User: The target is a Spy/CpxP family protein refolding chaperone from Bradyrhizobium.

Target sequence: MLHPAGKQKEALDRLGEATAKGVEGLQAACPNDVPLTPVGRLEAMQHRLEAMLQAAKLVEPALDEFYATLSSEQKARFNTLQQRAGS

Starting minibinder: MSYEEEIERTLEAARRFVERVERIPEGEVEEFREVVEEVRRMREEGEEGKIEEYERRLARIFSLYSEVSSALSELHGILERIAERLRELMG

This is the structural model for those sequences.
Amino acid sequence: MLHPAGKQKEALDRLGEATAKGVEGLQAACPNDVPLTPVGRLEAMQHRLEAMLQAAKLVEPALDEFYATLSSEQKARFNTLQQRAGS
Amino acid sequence: MSYEEEIERTLEAARRFVERVERIPEGEVEEFREVVEEVRRMREEGEEGKIEEYERRLARIFSLYSEVSSALSELHGILERIAERLRELMG
């Protein structure tokens, strides 16, 4: 079967959109200029950390939705890999 | 690479991203917004010492920025490849 379930494809598309927006936010928070003042440097650092939090807020819910579309077999295979790595 | 293999790689990359995000001290990052605004309003002598202290605290958190950015870029690349392949198959 070359056609994934419609819900899984939709979840993949939304996860792709969320990750793209997250990457854009992180790239936009990268400084193009060197701040001249100590306050400016602090503001730039804080802006980048906030971009990191925003990326998490975009991606984590989309990932949860994607995980929910996995088949029982897909979830079992992934959980088995995690358990073996833990032992 | 098969679709199932791409899904597994997506889940592995996503797990790494989540693990790094879980280390983010969200409350501390939010508090820094208030600190930056306060320091911006004050430019007296104590300002230099406080600014350096806050820069050091942010630098400790900032090491996670590169880790999160790298993990997210990896996840993004995998998903772009999946989307491109699906477009080719579906027209």

Advisor: All structures and binding effects here are computed, not measured.

User: Does Leu11Glu/Ala59Leu/Phe62Met/Tyr65Glu in the binder hurt or help binding?

Advisor: It is predicted to hurt, so the starting sequence remains the working design. In binder helix 1, Glu11 loses leucine's contact with target Phe66. In helix 3, Glu65 trades tyrosine's hold on target Leu26, Arg48 and Met52 for a salt bridge to Arg41 and contact with Met45. Met62 also shifts toward Arg41, and Leu59 finds no partner. Putting charges on greasy surfaces is a plausible cost.

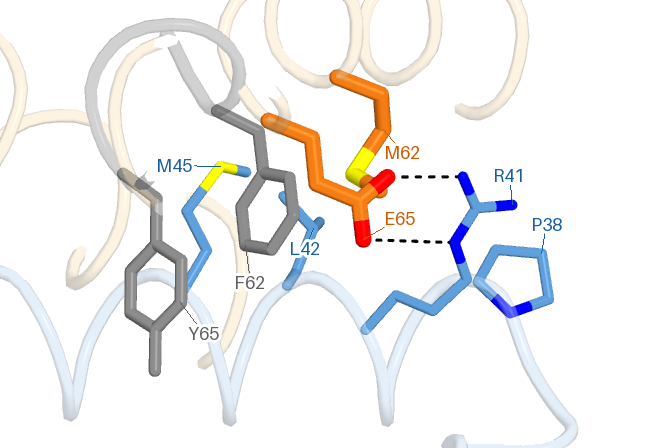
Tyr65Glu and Phe62Met near target Arg41 and Met45, with the old binder laid onto the new pose, old side chains gray, new ones orange and target residues blue. In every panel, a dashed line is a polar contact in that particular model; some don't hold up in repeat predictions, and the text doesn't count them.

User: How does Glu8Val/Phe32Asn/Val39Tyr/Leu64Tyr change binding?

Advisor: It erodes predicted binding. In binder helix 1, Val8 touches target Arg77 and Leu81 but cannot form glutamate's salt bridge to Arg77. The other replacements make little or no contact, and binder Tyr65 lets go of target Leu26. Either loss could contribute.

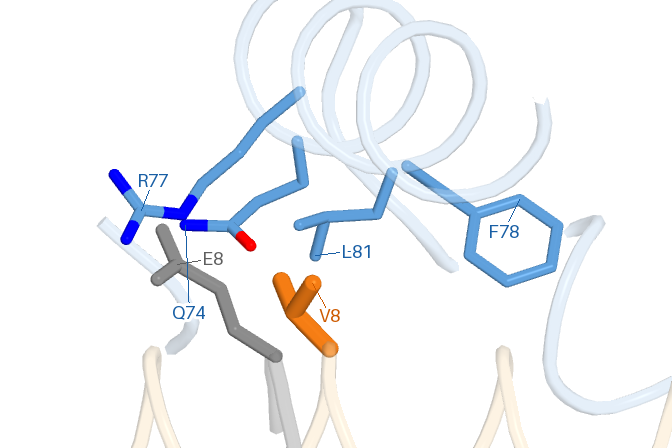
Glu8Val beside target Arg77, Phe78 and Leu81.

User: Is binding lost with Met90Glu?

Advisor: No, a gain is predicted, and this becomes the working design. At the end of binder helix 3, methionine lay against target Lys9, while glutamate has no lasting partner. An acid may suit that positive neighborhood, and binder Glu8 and Val39 add contacts elsewhere, but the cause is unclear.

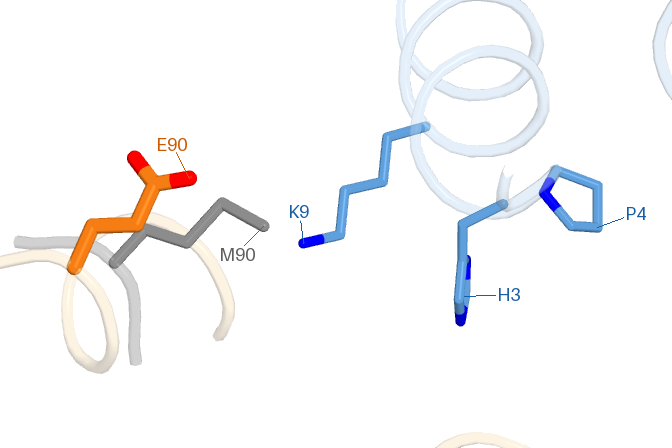
Met90Glu near target His3, Pro4 and Lys9.

User: Does Ile61Val help or hurt?

Advisor: Neither, by prediction, and it is not kept. Valine in binder helix 3 still reaches target Leu49, so a slightly smaller hydrophobic side chain seems sufficient.

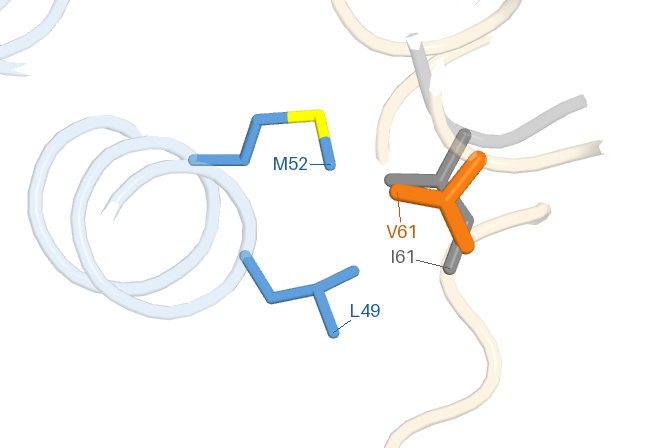
Ile61Val beside target Leu49 and Met52.

User: What does Pro25Ala do to binding?

Advisor: It sharply erodes predicted binding. Proline, in the loop after binder helix 1, only grazed target Leu49, and alanine has no stable contact. Neighboring binder Ile24 loses target Leu53, and more distant contacts shift. Proline restricts the backbone, so it may hold this loop in shape.

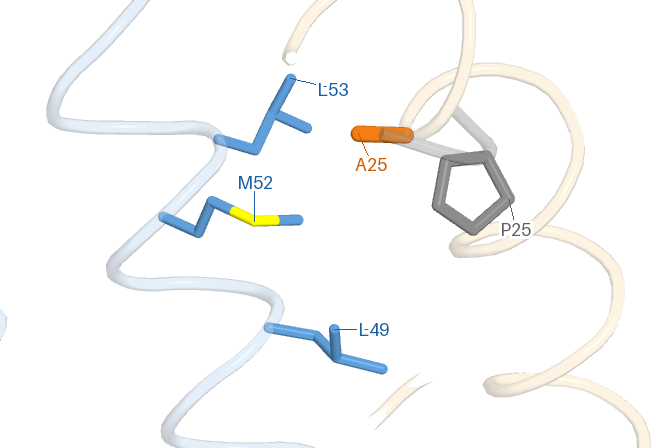
Pro25Ala near target Leu49, Met52 and Leu53.

User: Is binding lost with Leu11Ala/Ala13Phe/Arg43Glu/Tyr65Phe?

Advisor: Yes, predicted binding falls steeply, and no reliable complex emerges. Binder Leu11 had nestled against target Phe66, Leu70 and Phe78, which alanine would struggle to cover. Binder Arg43 touched target Val39, and Ala13 had no partner. Phe65 lacks the hydroxyl for a hydrogen bond to the target's Leu26 backbone. These effects cannot be separated.

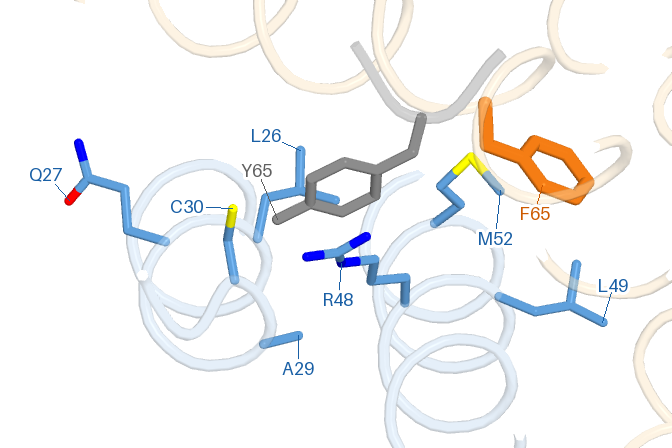
Tyr65Phe near target Leu26, Cys30, Arg48 and Met52, with the variant laid onto the earlier design's pose.

User: Does Leu79Met hurt or help?

Advisor: The prediction is that it hurts. Methionine in binder helix 3 keeps leucine's contacts with target Leu15 and Gly16 and adds Leu12, while binder Tyr65 loses target Cys30. The extra reach brings no benefit, perhaps because branched, less flexible leucine fits better.

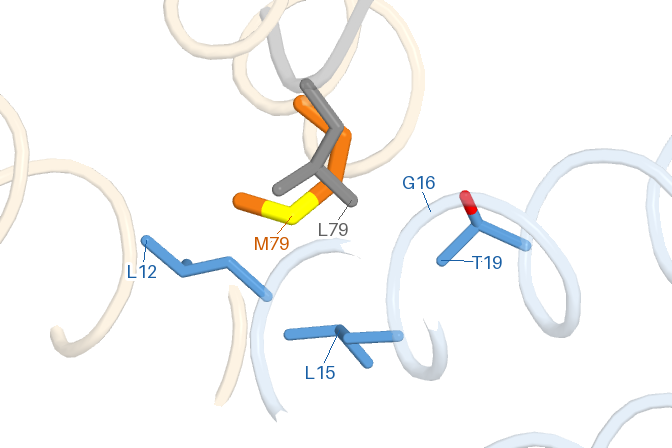
Leu79Met beside target Leu12, Leu15 and Gly16.

User: How does Tyr3Leu/Glu8Leu/Pro25Val/Tyr65Phe affect binding?

Advisor: It greatly weakens modelled binding. Binder helix 1 loses Tyr3's hydrogen bond to target Gln8 and Glu8's salt bridge to target Arg77, although binder Glu4 picks up that arginine. Binder Val25 touches target Met52 but removes the loop proline again. Binder Phe65 keeps the ring's contacts without the hydrogen bond. No single replacement can be blamed.

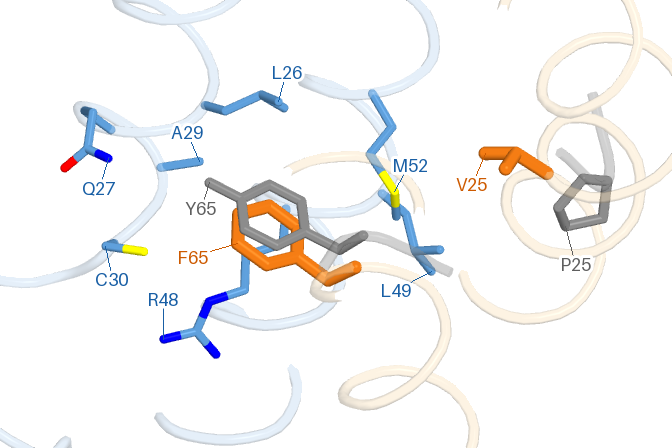
Tyr65Phe and Pro25Val near target Leu26, Arg48, Leu49 and Met52.

User: Is binding lost with Glu22Lys/Arg40Lys/Tyr65Pro/Leu72Glu?

Advisor: Yes, a large decline is predicted, with no dependable binding arrangement. Pro65 removes an aromatic ring and may disrupt binder helix 3. Glu72 puts a charge where leucine met target Thr19, Gly22, Val23 and Leu26. Binder Lys40 could in principle retain arginine's pairing with target Glu43, while Lys22 reverses a charge at the interface's edge.

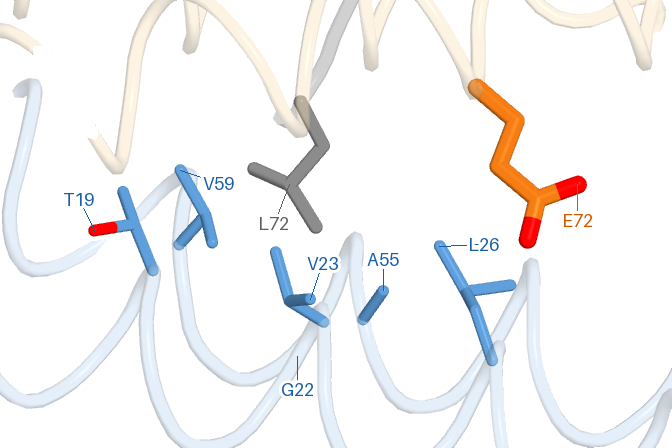
Leu72Glu near target Thr19, Val23 and Leu26, with the variant laid onto the earlier design's pose.

User: Does Val21His/Arg33Asn/Arg43Leu/Ile61Met help or hurt?

Advisor: It hurts badly in the prediction, which finds no trustworthy pose. Binder Val21 sat against target Ala56, where histidine is bulkier and more polar. In binder helix 2, Asn33 cannot supply arginine's salt bridge to target Glu50. Binder positions 43 and 61 had touched target Val39 and Leu49, respectively. Which change matters most is unresolved.

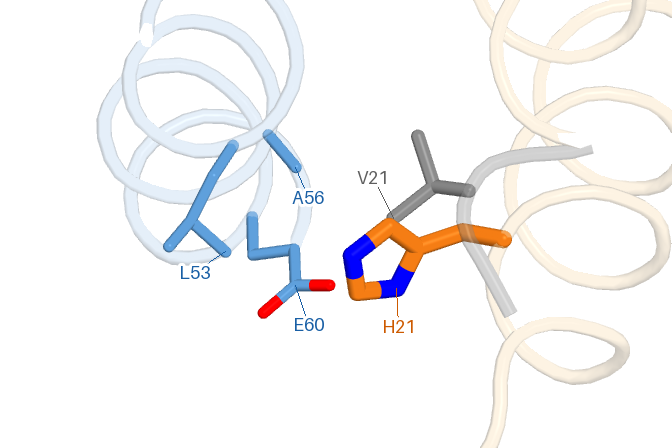
Val21His near target Leu53, Ala56 and Glu60.

User: What does Thr10Met/Ala14Leu/Tyr54Asn/Val68Met do?

Advisor: It severely erodes predicted binding, and the complex becomes uncertain. In binder helix 1, Ala14 met target Leu63, and Thr10 brushed target Leu15 and Phe66, so larger side chains may crowd that face. In helix 3, the variant also alters the residues that touched target Leu42 and Met52.

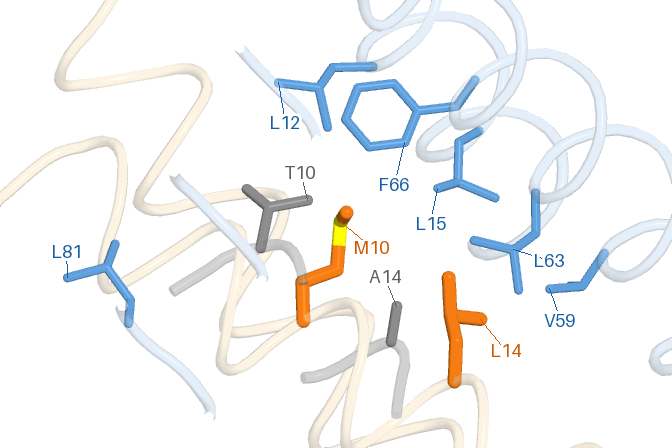
Thr10Met and Ala14Leu near target Leu15, Leu63 and Phe66.

User: Is binding lost with Glu19Lys/Glu22His/Glu26Asp/Val39Leu?

Advisor: Yes, predicted binding drops a long way, despite a new hydrogen bond from binder His22 to target Glu60. The shorter Asp26, in binder helix 2, loses target Leu53, as does binder Ile24. Binder Leu39 keeps target Leu42 but loses target Val39, and binder Lys19 hardly reaches the target. Uncovering Leu53, also seen with Pro25Ala, may contribute.

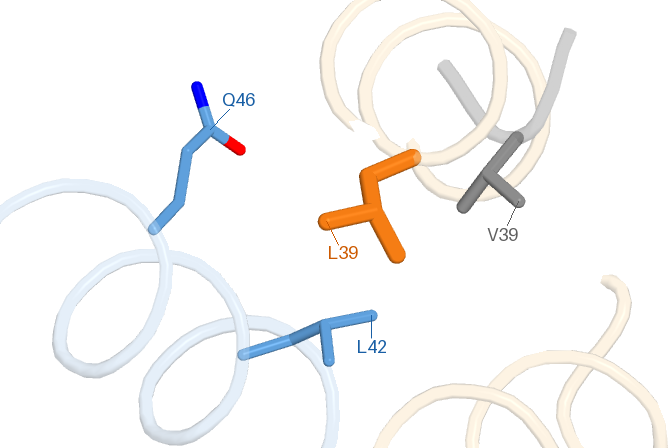
Val39Leu beside target Leu42 and Gln46, with the old binder laid onto the new pose.

User: Does Ala14Ser hurt or help?

Advisor: Neither, as modelled, so alanine stays. Serine in binder helix 1 preserves the contact with target Leu63, suggesting that a small side chain fits even when polar.

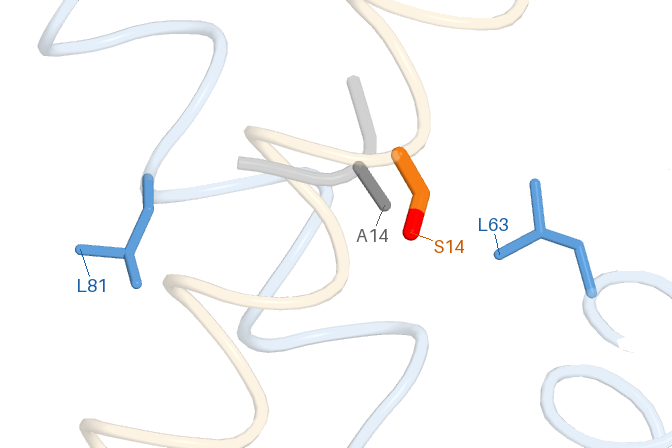
Ala14Ser beside target Leu63 and Leu81.

User: How does Gly49Val/Tyr65Phe/Val68Ile/Leu72Ala change binding?

Advisor: It boosts predicted binding, and this variant becomes the working design. In binder helix 3, Phe65 gives up the backbone hydrogen bond but adds target Ala29 to the ring's contacts. Ile68 keeps target Met52 and reaches Leu26, from which the smaller Ala72 largely withdraws. Binder loop residue Val49 grazes target Pro38. Hydrophobic repacking around Leu26 may explain the gain, but the credit belongs to the set.

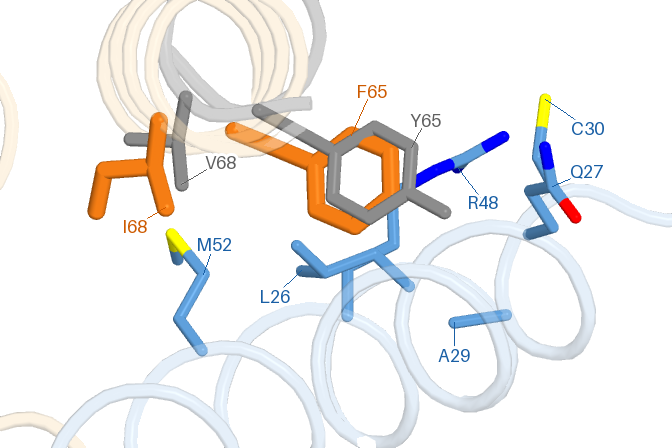
Tyr65Phe and Val68Ile beside target Leu26, Ala29, Cys30 and Met52.

User: Is binding lost with Glu22Phe?

Advisor: Yes, the predicted loss is large, with no credible pose left. Glu22, in binder helix 1, had no persistent target contact, so contacts do not explain this. The earlier variants replacing it also fared badly, so glutamate may support the binder's fold or orientation.

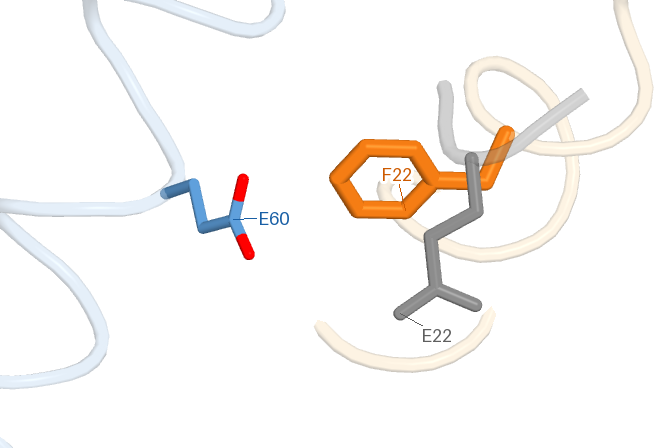
Glu22Phe near target Glu60.

User: Does Leu11Phe/Glu12Trp/Ala72Tyr/Ser73Met help or hurt?

Advisor: It is expected to hurt. Binder Tyr72 hydrogen-bonds to the target backbone at Thr19 and Val23, and binder Trp12 reaches target Leu81, Gln82 and Ala85, while Met73 finds no partner. However, binder Phe11 trades target Phe66 and Leu70 for Leu63 and Tyr67, and binder Ile24 loses target Leu53. The added bulk may disturb the existing fit.

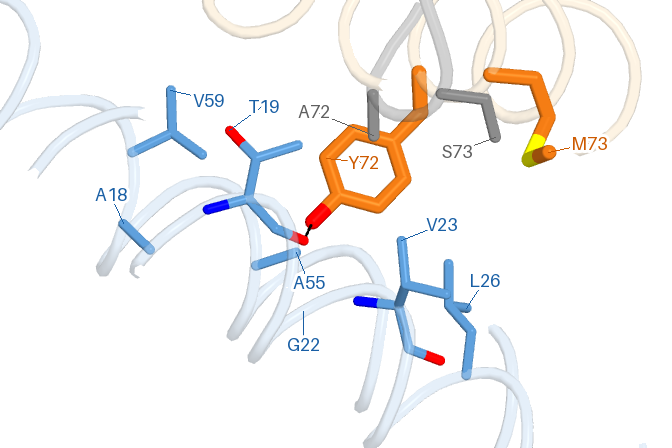
Ala72Tyr and Ser73Met near target Thr19, Val23 and Leu26.

User: What does Tyr54Phe do to binding?

Advisor: It leaves predicted binding as is and is not adopted. Tyrosine in binder helix 3 only skimmed target Leu42, and phenylalanine makes no regular contact, so the hydroxyl appears dispensable.

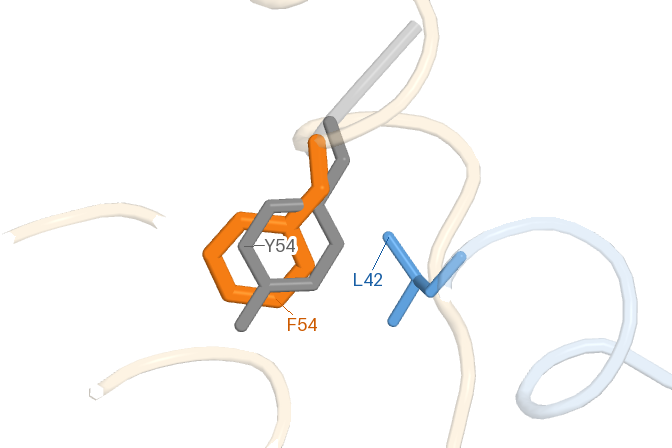
Tyr54Phe near target Leu42.

User: Is binding lost with Leu11Val/Val36Phe/Val49Ala/Glu90Asp?

Advisor: No, predicted binding is about preserved, but the pose differs and the working design stays. Binder Val11 retains only a faint touch on target Phe66. Binder Phe36 loses target Leu42 and Gln46, Ala49 leaves target Pro38, and Asp90 lacks the salt bridge that Glu90 makes to target Lys9 in the working design. These losses do not explain the outcome, and the replacements may not be harmless in the earlier pose.

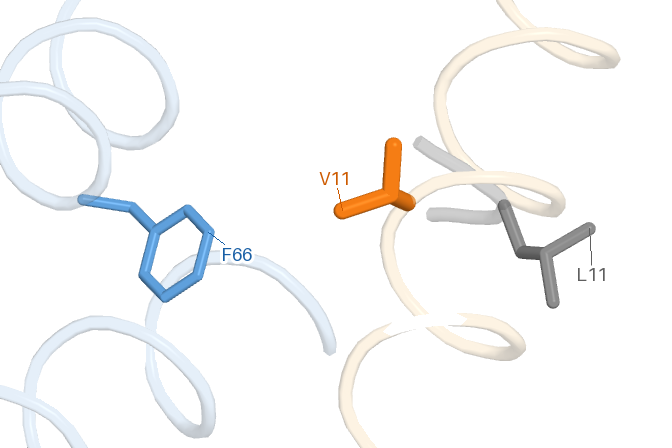
Leu11Val near target Phe66, with the old binder laid onto the new pose.

User: Which design is best overall?

Advisor: The one combining Met90Glu with Gly49Val/Tyr65Phe/Val68Ile/Leu72Ala. It is predicted to bind better than the start, with a confidently modelled interface.

Final sequence: MSYEEEIERTLEAARRFVERVERIPEGEVEEFREVVEEVRRMREEGEEVKIEEYERRLARIFSLFSEISSAASELHGILERIAERLRELEG

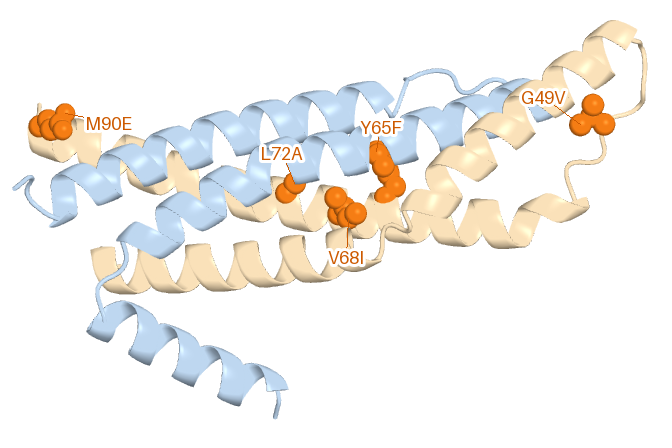
The final complex, with the target pale blue, the binder pale orange and side chains that differ from the start as orange spheres.

User: What does this target want from a binder?

Advisor: The predictions favor a broad hydrophobic face with well-matched side chain sizes. Binder Ile7 and Leu11 cover the patch around target Phe66, and a small residue at binder position 14 meets target Leu63. Binder Phe17, Val21, Ile24 and Val29 line the target helix from Leu49 to Val59, while Phe32, Val36 and Leu58 surround target Leu42. Binder Phe65 and Ile68, accompanied by the small Ala72, cover target Leu26 and Met52, and binder Leu79 suits target Leu15 and Gly16.

Complementary polar pairs border this face: binder Tyr3 with target Gln8, Glu8 with Arg77, Arg40 with Glu43, Glu55 with Arg41 and Glu90 with Lys9.

The predictions also favor keeping binder Pro25 and Glu22, despite their scant contacts, and disfavor methionine at binder position 79. More tentatively, since these replacements came in groups, they argue against charges at binder positions 11, 65 and 72, proline within helix 3, and extra bulk at positions 14, 21 and 72.